# Mutating an antibody against a DUF2972 protein, step by step

A lone histidine, set in a helix between a lysine and a glutamate, marks a site on a DUF2972 domain-containing protein from Campylobacterales. Its ring can both form hydrogen bonds and lie against nonpolar side chains. The binder was an antibody Fv, and all structures and outcomes described here were predicted by a model, with none checked by experiment.

Target sequence: MDYIQRNNKHENDVLEIFKGDRELCREFKAMLDKELIHIKAHRPDIIASWKYYQEFERICAEEHGIN

Starting antibody: VH: QVQLVQSGAEVKKPGSSVKVSCKASGDNLIFLIFSWVRQAPGQGLEWMGGILQHSGTTNYAPKFQDTVTITADKSTNTVYMEMRSLRSEDTAVYYCASVSLERPPIPGLDPWGQGTLVTVSS VL: QSALTQPASVSGSPGQSITISCTGTSSDVGDYDPDSWYQQHPGKAPKLMIFDVSKRPSGVSNRFSGSKSGNTASLTISGLQVEDEADYYCSSSALSKFAFVFGGGTKLTVL

Structure prediction before any mutation:
Amino acid sequence: MDYIQRNNKHENDVLEIFKGDRELCREFKAMLDKELIHIKAHRPDIIASWKYYQEFERICAEEHGIN
Amino acid sequence: QVQLVQSGAEVKKPGSSVKVSCKASGDNLIFLIFSWVRQAPGQGLEWMGGILQHSGTTNYAPKFQDTVTITADKSTNTVYMEMRSLRSEDTAVYYCASVSLERPPIPGLDPWGQGTLVTVSS
Amino acid sequence: QSALTQPASVSGSPGQSITISCTGTSSDVGDYDPDSWYQQHPGKAPKLMIFDVSKRPSGVSNRFSGSKSGNTASLTISGLQVEDEADYYCSSSALSKFAFVFGGGTKLTVL
């Protein structure tokens, strides 16, 4: 059950920190946007399957209005 | 590669205060959580408290809640631990250590500072 | 009194494998499961050997392995070497609370 339906416990802990801190969330997104330029362009399938990244992006958008 | 360098050894009298510093260097320091961990002579590691450098948000072990204050100076990438009302039992090596929130986290303390010996004696 | 229970000492001979256990209990700072291991030689800062139960930081020998069953984590050191003689601490992380808990430590003697 937990393996199939959840991120790693520590990943969830970090996502909770981002949920509570808009400025940290903005800084992390800026860093990721720069680092992921190549992967997003050439391997969008990797990005689409990355649960941690998808949940981080959801938190940025829904909790903080960062797109 | 983050590095942590702590201030030098201190000799204090009972009832006084000590403030130990921990300066970080390296890349992406904004994402660091710092912990302070002490070790009395011949004893184990004891977590005292932690701070998210970016926000200044802290949490303390209950034992240290009333006597320890952890602060951060973002402009110098330095974290401080101040302990008040020192007793001889507070003689210990005080370590700072960090974990970064970058990418999937590494949920363990790495790196550690070199440690700061605080001796409390009359 | 620690929320993580380790044996006080273990011993082994060079070339053997040994295992150090760490069992979590409830504490006032929360319920923490052990997830990491630190090695400390005399006079030195602790060194992270295992995180996230079984993962090794870069530069840590694959002779060190971690596992977990229920609330009990295990550190296994294979091909034991004299320089492995040190104190070993398990730890539990609560990153959302910026908190860590350590076990009482295990002294490894290599005979």

Antibody residues carry H: or L: for the heavy or light chain and are numbered sequentially along each. Target residues have no prefix, so the histidine is H10. Each step began from the best design so far, called the template.

Initially, H:F31 lay against L24, E27, F28 and M31. CDR-H3 reached H10, E11, V14, I17, M31 and E35, while the light chain met N8, K9, H10, D13 and I17.

## Step 1: S to Q at position L:93

Glutamine at this CDR-L3 position was expected to leave affinity about the same, and it was not kept. It preserved serine's backbone hydrogen bond to K9 and added packing and a hydrogen bond with H10. Meanwhile, H:P107 left H10, and contacts with E11 and V14 passed from H:P105 to its neighbours. Gains and losses may have cancelled.

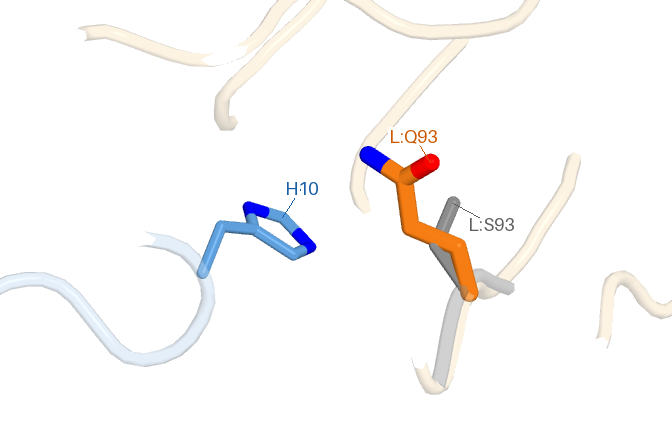
S to Q at position L:93 beside H10, with the old side chain gray, the new one orange and the target blue. Only one of the repeated predictions is pictured each time, with dashes for its possible hydrogen bonds; the description keeps to bonds found in a majority of the models.

## Step 2: H to N at position H:54, R to L at position H:103

This pair was expected to enhance affinity and became the template. In CDR-H2, H:N54 touched L24 as histidine had. In CDR-H3, arginine's salt bridge with E35 gave way to leucine packing against F28, Y52 and F56. H:L101 also gained F18 and L24, although L:D52 lost its hydrogen bonds to N8 and H10. Burying leucine among aromatic rings plausibly helped, but neither mutation was tried alone.

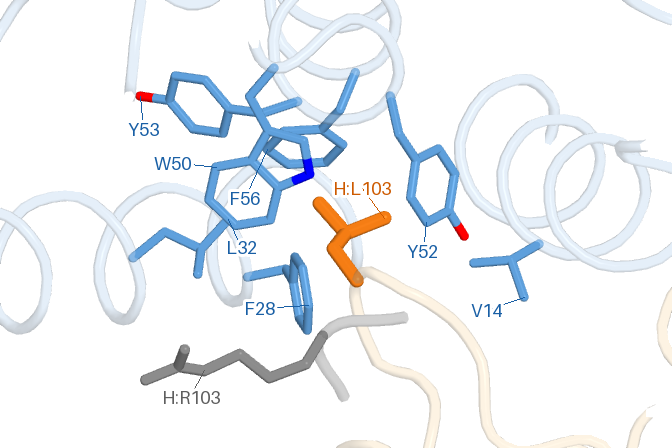
R to L at position H:103, with F28, W50, Y52 and F56.

## Step 3: P to F at position H:104, A to Q at position L:94

By the model, this variant was less likely to bind, so it was dropped. In CDR-H3, H:F104 kept proline's contact with Y52 and reached F28, but H:L103 lost F28 and H:L101 lost F18 and L24. In CDR-L3, L:Q94 only grazed D13. The new ring may have competed with its own neighbours for the hydrophobic surface.

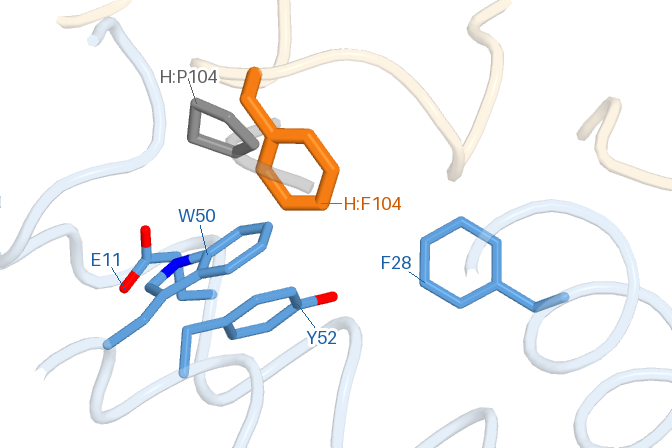
P to F at position H:104, with E11, F28, W50 and Y52.

## Step 4: S to Y at position L:96

Tyrosine here in CDR-L3 was expected to reduce affinity, and serine stayed. Both rested against D13, so the larger ring found no new partner, while H:P104 lost Y52. This acidic part of the site may suit a small side chain better.

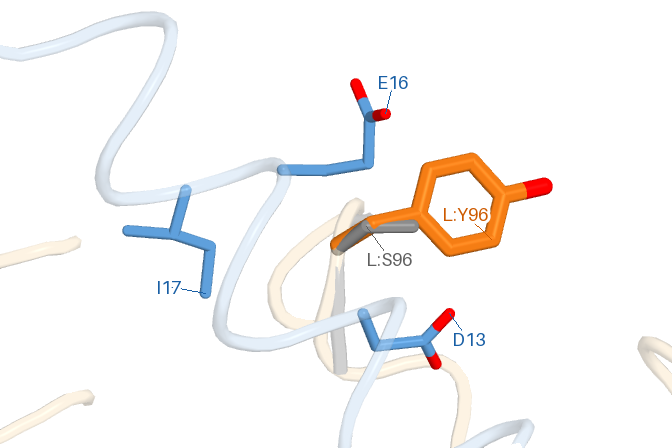
S to Y at position L:96, near D13, E16 and I17.

## Step 5: Q to F at position H:53, E to T at position H:102, A to R at position L:94

The triple mutant was expected to be a stronger binder, and all three mutations were carried forward. Position H:53 in CDR-H2 had no stable contact before or after. Glutamate at H:102 had made a backbone hydrogen bond to Y52, whereas threonine merely brushed V14 and F28. L:R94, like alanine, hardly met D13. Trading an acid away and adding a base might suit an acidic site, but the contacts did not explain the gain.

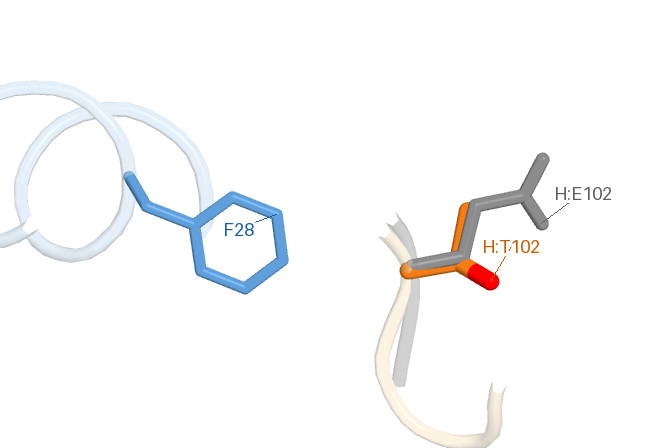
E to T at position H:102, beside F28.

## Step 6: N to T at position H:28, L to R at position H:52, T to I at position H:102

These mutations, one in each heavy-chain CDR, made binding far less likely by the model and were discarded. The variant could not be placed reliably on the target. In the template, H:N28 and H:T102 made only glancing contacts, while H:L52 leaned on L24. A charge beside that nonpolar residue is one possible cause.

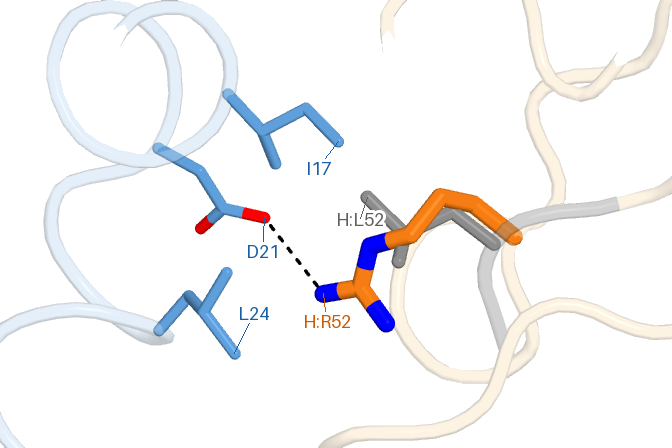
L to R at position H:52, with I17, D21 and L24.

## Step 7: T to A at position H:58

Alanine at this CDR-H2 position left predicted affinity essentially unchanged, and the template stood. Neither side chain made lasting contact with the target, so there was probably little to gain or lose.

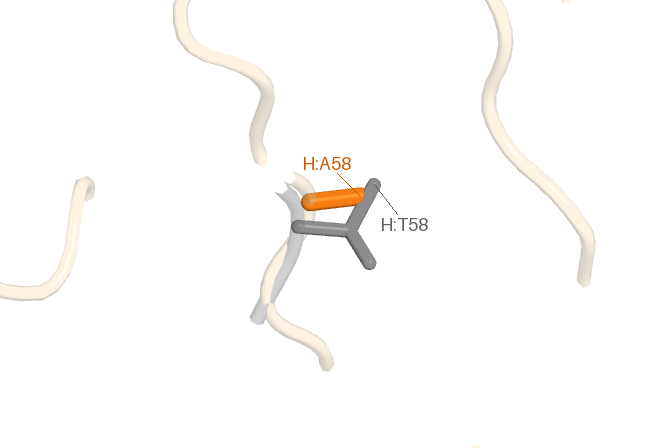
T to A at position H:58, with no target residue near enough to draw.

## Step 8: F to L at position H:31, L to Q at position H:103, S to A at position L:96

A much weaker binder was expected from this set, which was rejected. In CDR-H1, H:L31 held L24 and F28 but no longer reached E27 or M31. H:Q103 touched F28, L32, W50 and Y52 and hydrogen-bonded to Y52, while L:A96 stayed against D13 and E16. Glutamine's contacts looked attractive, but burying an amide costs it its bonds to water. That cost, the missing ring at H:31, or both could account for the drop.

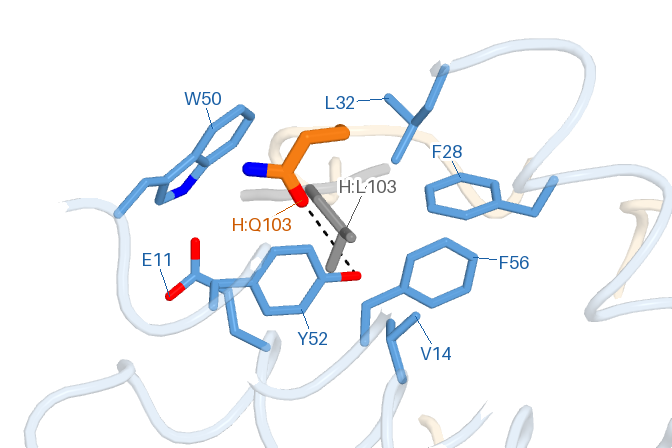
L to Q at position H:103, among F28, L32, W50 and Y52.

## Step 9: F to N at position H:31, D to L at position L:31, D to Y at position L:52

Together these were expected to reduce affinity sharply, and none was kept. No trustworthy pose emerged. Beforehand, L:D31 in CDR-L1 had no regular partner and L:D52 in CDR-L2 only skimmed H10, whereas H:F31 spanned L24, E27, F28 and M31. Replacing that ring with a small polar group was the likeliest cause, though it was not isolated.

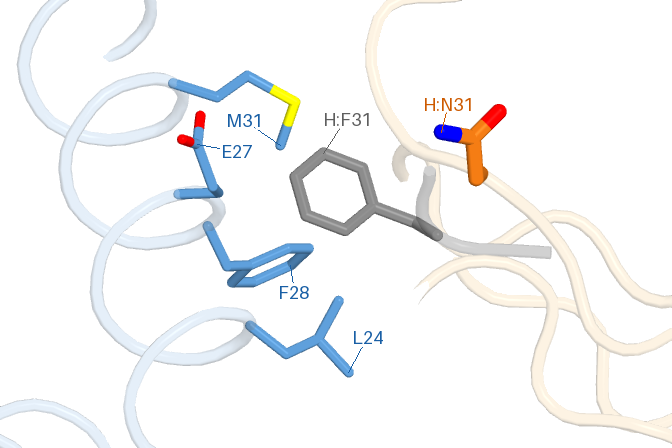
F to N at position H:31, with the variant laid onto the earlier pose beside L24, E27, F28 and M31.

## Step 10: P to F at position H:105, L to V at position L:95, S to A at position L:96

The model found this variant about as likely to bind as the template, which was retained. In CDR-H3, H:F105 kept H10 and V14 but lost E11. In CDR-L3, L:V95 preserved the backbone hydrogen bond to D13, while L:A96 gave up serine's hydrogen bond to it. Elsewhere, CDR-H3 gained M31 and Y3 and lost F18 and F56, perhaps an even trade.

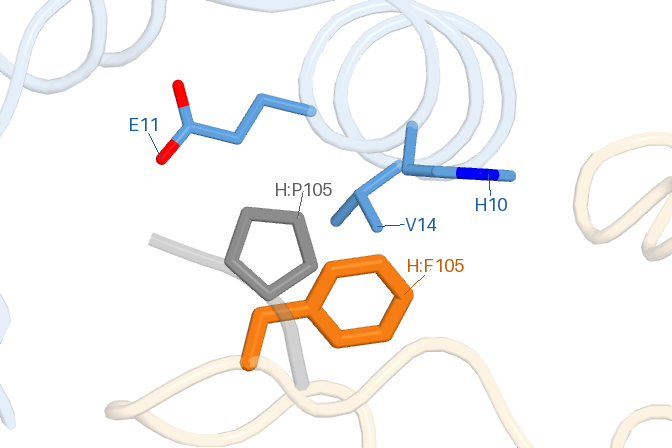
P to F at position H:105, near H10, E11 and V14.

## Step 11: F to W at position H:31, L to P at position H:52, D to Y at position L:35

This design was expected to be a far weaker binder and was set aside. H:W31 covered the same residues as phenylalanine. However, H:P52 lost L24, and L:Y35 in CDR-L1 lost aspartate's hydrogen bond to H10. Those losses, or proline's constraint on the backbone, may explain the result, so tryptophan itself could not be judged.

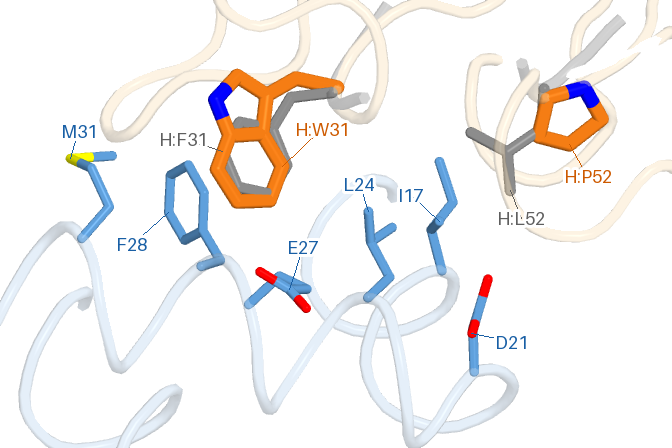
F to W at position H:31 and L to P at position H:52, with I17, L24, E27, F28 and M31.

## Step 12: L to M at position H:52, P to F at position H:105, P to W at position H:107

Little change in affinity was expected, and the template remained. H:M52 touched L24 as leucine had. H:W107 extended from proline's partner H10 to E11, V14 and Y52, while H:F105 moved over to F28, W50 and Y52. Yet H:L103 lost F28, H:L101 lost F18 and H:F31 lost M31. The large rings seemed to redistribute packing without improving it.

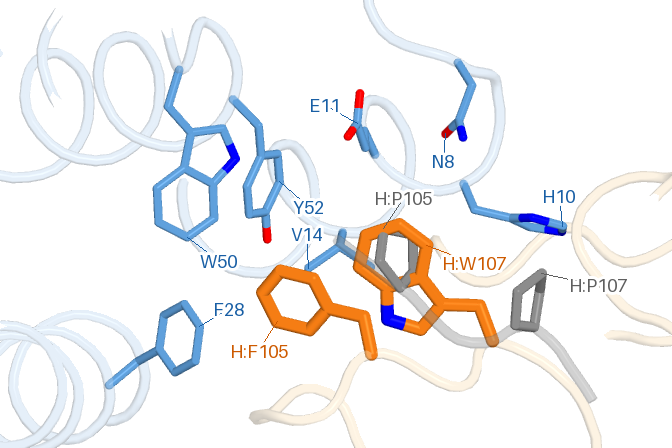
P to F at position H:105 and P to W at position H:107, with H10, V14, F28, W50 and Y52.

## Step 13: S to Q at position H:55, L to V at position L:95

Binding was much less likely with this pair, by the model, and it was dropped. In CDR-H2, H:Q55 turned a faint contact with D21 into packing and a hydrogen bond. L:V95 lost the backbone hydrogen bond to D13, and L:S96 lost E16. A loosened CDR-L3 may have mattered, but the same valine had kept that bond in step 10, so it cannot simply take the blame.

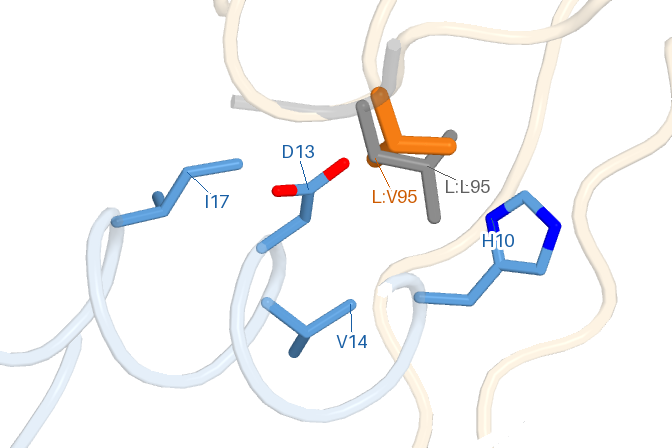
L to V at position L:95, near H10, D13, V14 and I17.

## Step 14: P to L at position H:105

Leucine alone was expected to enhance affinity, and it entered the template. It lay against H10, E11 and V14, just as proline had. Around it, H:T102 gained M31 and L:D52 replaced L:D35 in hydrogen-bonding to H10, while CDR-H3 lost contacts with F18 and F56. Leucine may have fitted this surface better than compact proline or bulky phenylalanine, although phenylalanine was only tried alongside other mutations.

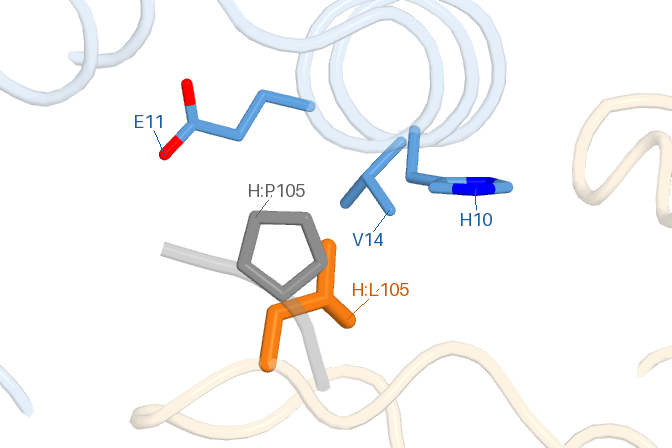
P to L at position H:105, beside H10, E11 and V14.

## Step 15: S to Q at position L:93, L to S at position L:95

The double mutant was expected to be a weaker binder and was not adopted. CDR-L3 lost its backbone hydrogen bonds from L:93 to K9 and from L:95 to D13, along with leucine's packing against D13. Glutamine had been neutral on an earlier template, which points toward the serine or the combination.

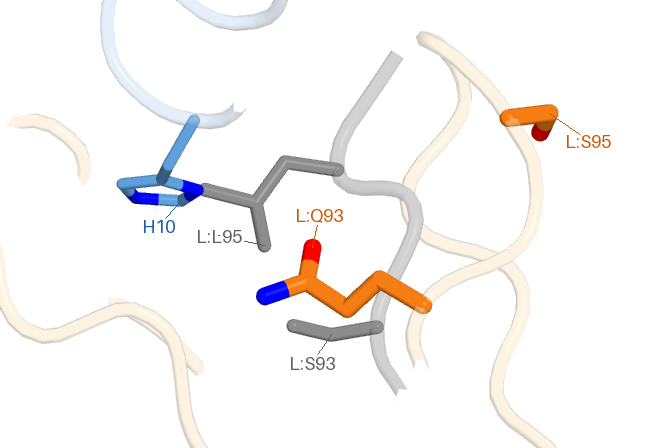
S to Q at position L:93 and L to S at position L:95 near H10, with the old binder laid onto the new pose.

## Step 16: L to S at position H:103, L to F at position H:105, D to E at position L:35

A large reduction in affinity was expected, so the template was kept. H:S103 lost leucine's hold on F28 and W50. H:F105 only grazed H10, where leucine had covered H10, E11 and V14, and L:E35 did not maintain aspartate's salt bridge with K9. Every mutated position lost contact, so any could have contributed.

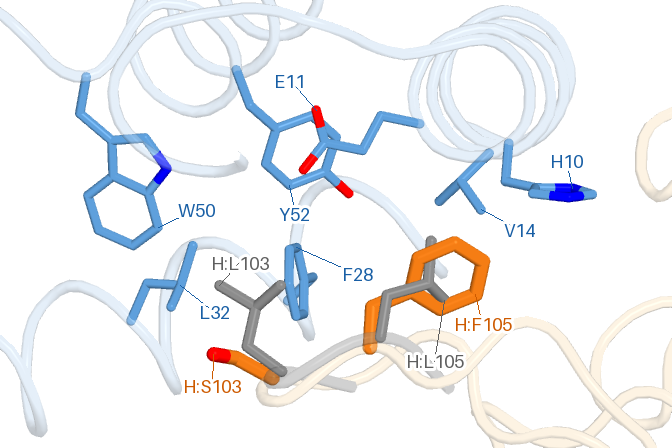
L to S at position H:103 and L to F at position H:105, with H10, E11, V14, F28 and W50.

## Step 17: I to K at position H:30, F to E at position H:31

With these charges in CDR-H1, the antibody was far less likely to bind, by the model, and both were rejected. Its placement on the target became uncertain. H:I30 had rested on E27, and H:F31 on L24, E27 and F28. Glutamate probably sacrificed hydrophobic packing and may also have repelled E27, though lysine's share was unknown.

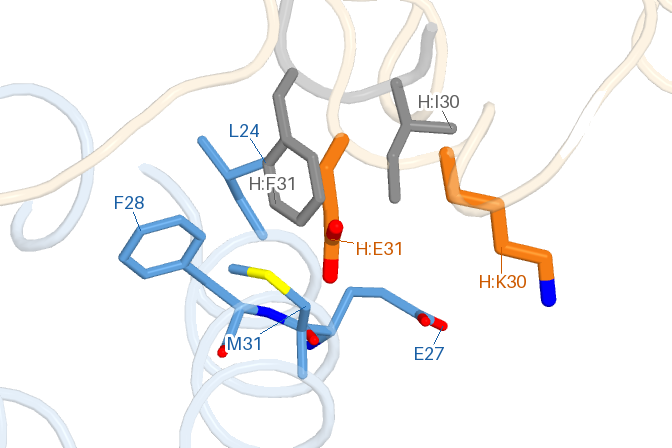
I to K at position H:30 and F to E at position H:31, with L24, E27, F28 and M31.

## Step 18: N to S at position H:54

Serine was expected to give an equally strong binder, near enough, and asparagine stayed. Both hydrogen-bonded to D21 and touched L24, although the variant lost the backbone bond between L:S93 and K9. Either small polar side chain seemed able to serve here.

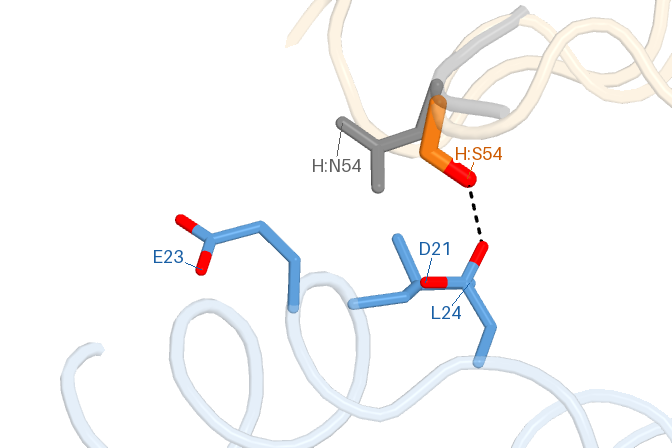
N to S at position H:54, near D21, E23 and L24.

## The final design

The best design was the template from step 14, which was expected to be a much stronger binder than the start. Its heavy chain carried Q to F at position H:53, H to N at H:54, E to T at H:102, R to L at H:103 and P to L at H:105. Its light chain carried A to R at position L:94.

Final antibody: VH: QVQLVQSGAEVKKPGSSVKVSCKASGDNLIFLIFSWVRQAPGQGLEWMGGILFNSGTTNYAPKFQDTVTITADKSTNTVYMEMRSLRSEDTAVYYCASVSLTLPLIPGLDPWGQGTLVTVSS VL: QSALTQPASVSGSPGQSITISCTGTSSDVGDYDPDSWYQQHPGKAPKLMIFDVSKRPSGVSNRFSGSKSGNTASLTISGLQVEDEADYYCSSSRLSKFAFVFGGGTKLTVL

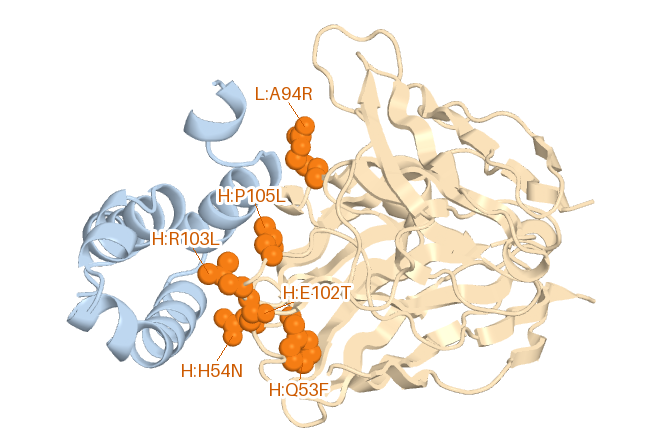
The whole final complex, with the target pale blue, the antibody pale orange and the mutated side chains as orange spheres.

## What this target wants from a binder

The predictions favored a hydrophobic core supplied by the heavy chain. In the confidently modelled final interface, H:F31 covered L24, E27 and F28, with H:I30 beside E27. Leucines did much of the rest: H:L52 on I17 and L24, H:L101 on V14 and I17, H:L103 on F28 and W50, and H:L105 on H10, E11 and V14. Only the gain at H:105 was traced to a single mutation.

Around that core, they favored short polar side chains: asparagine or serine at H:54 for D21, L:D35 for K9, L:D52 for H10 and L:S96 for D13. Backbone hydrogen bonds at L:S93 and L:L95 also tied CDR-L3 to K9 and D13.

The predictions argued against tyrosine at L:96 and, on evidence from combined mutations, against polar or charged residues at H:31, H:52 and H:103 and changes that pull CDR-L3 off D13. Extra aromatic rings in CDR-H3 brought no predicted gain. The favored binder kept phenylalanine at H:31, met the nonpolar surface with leucines and preserved the hydrogen bonds around it.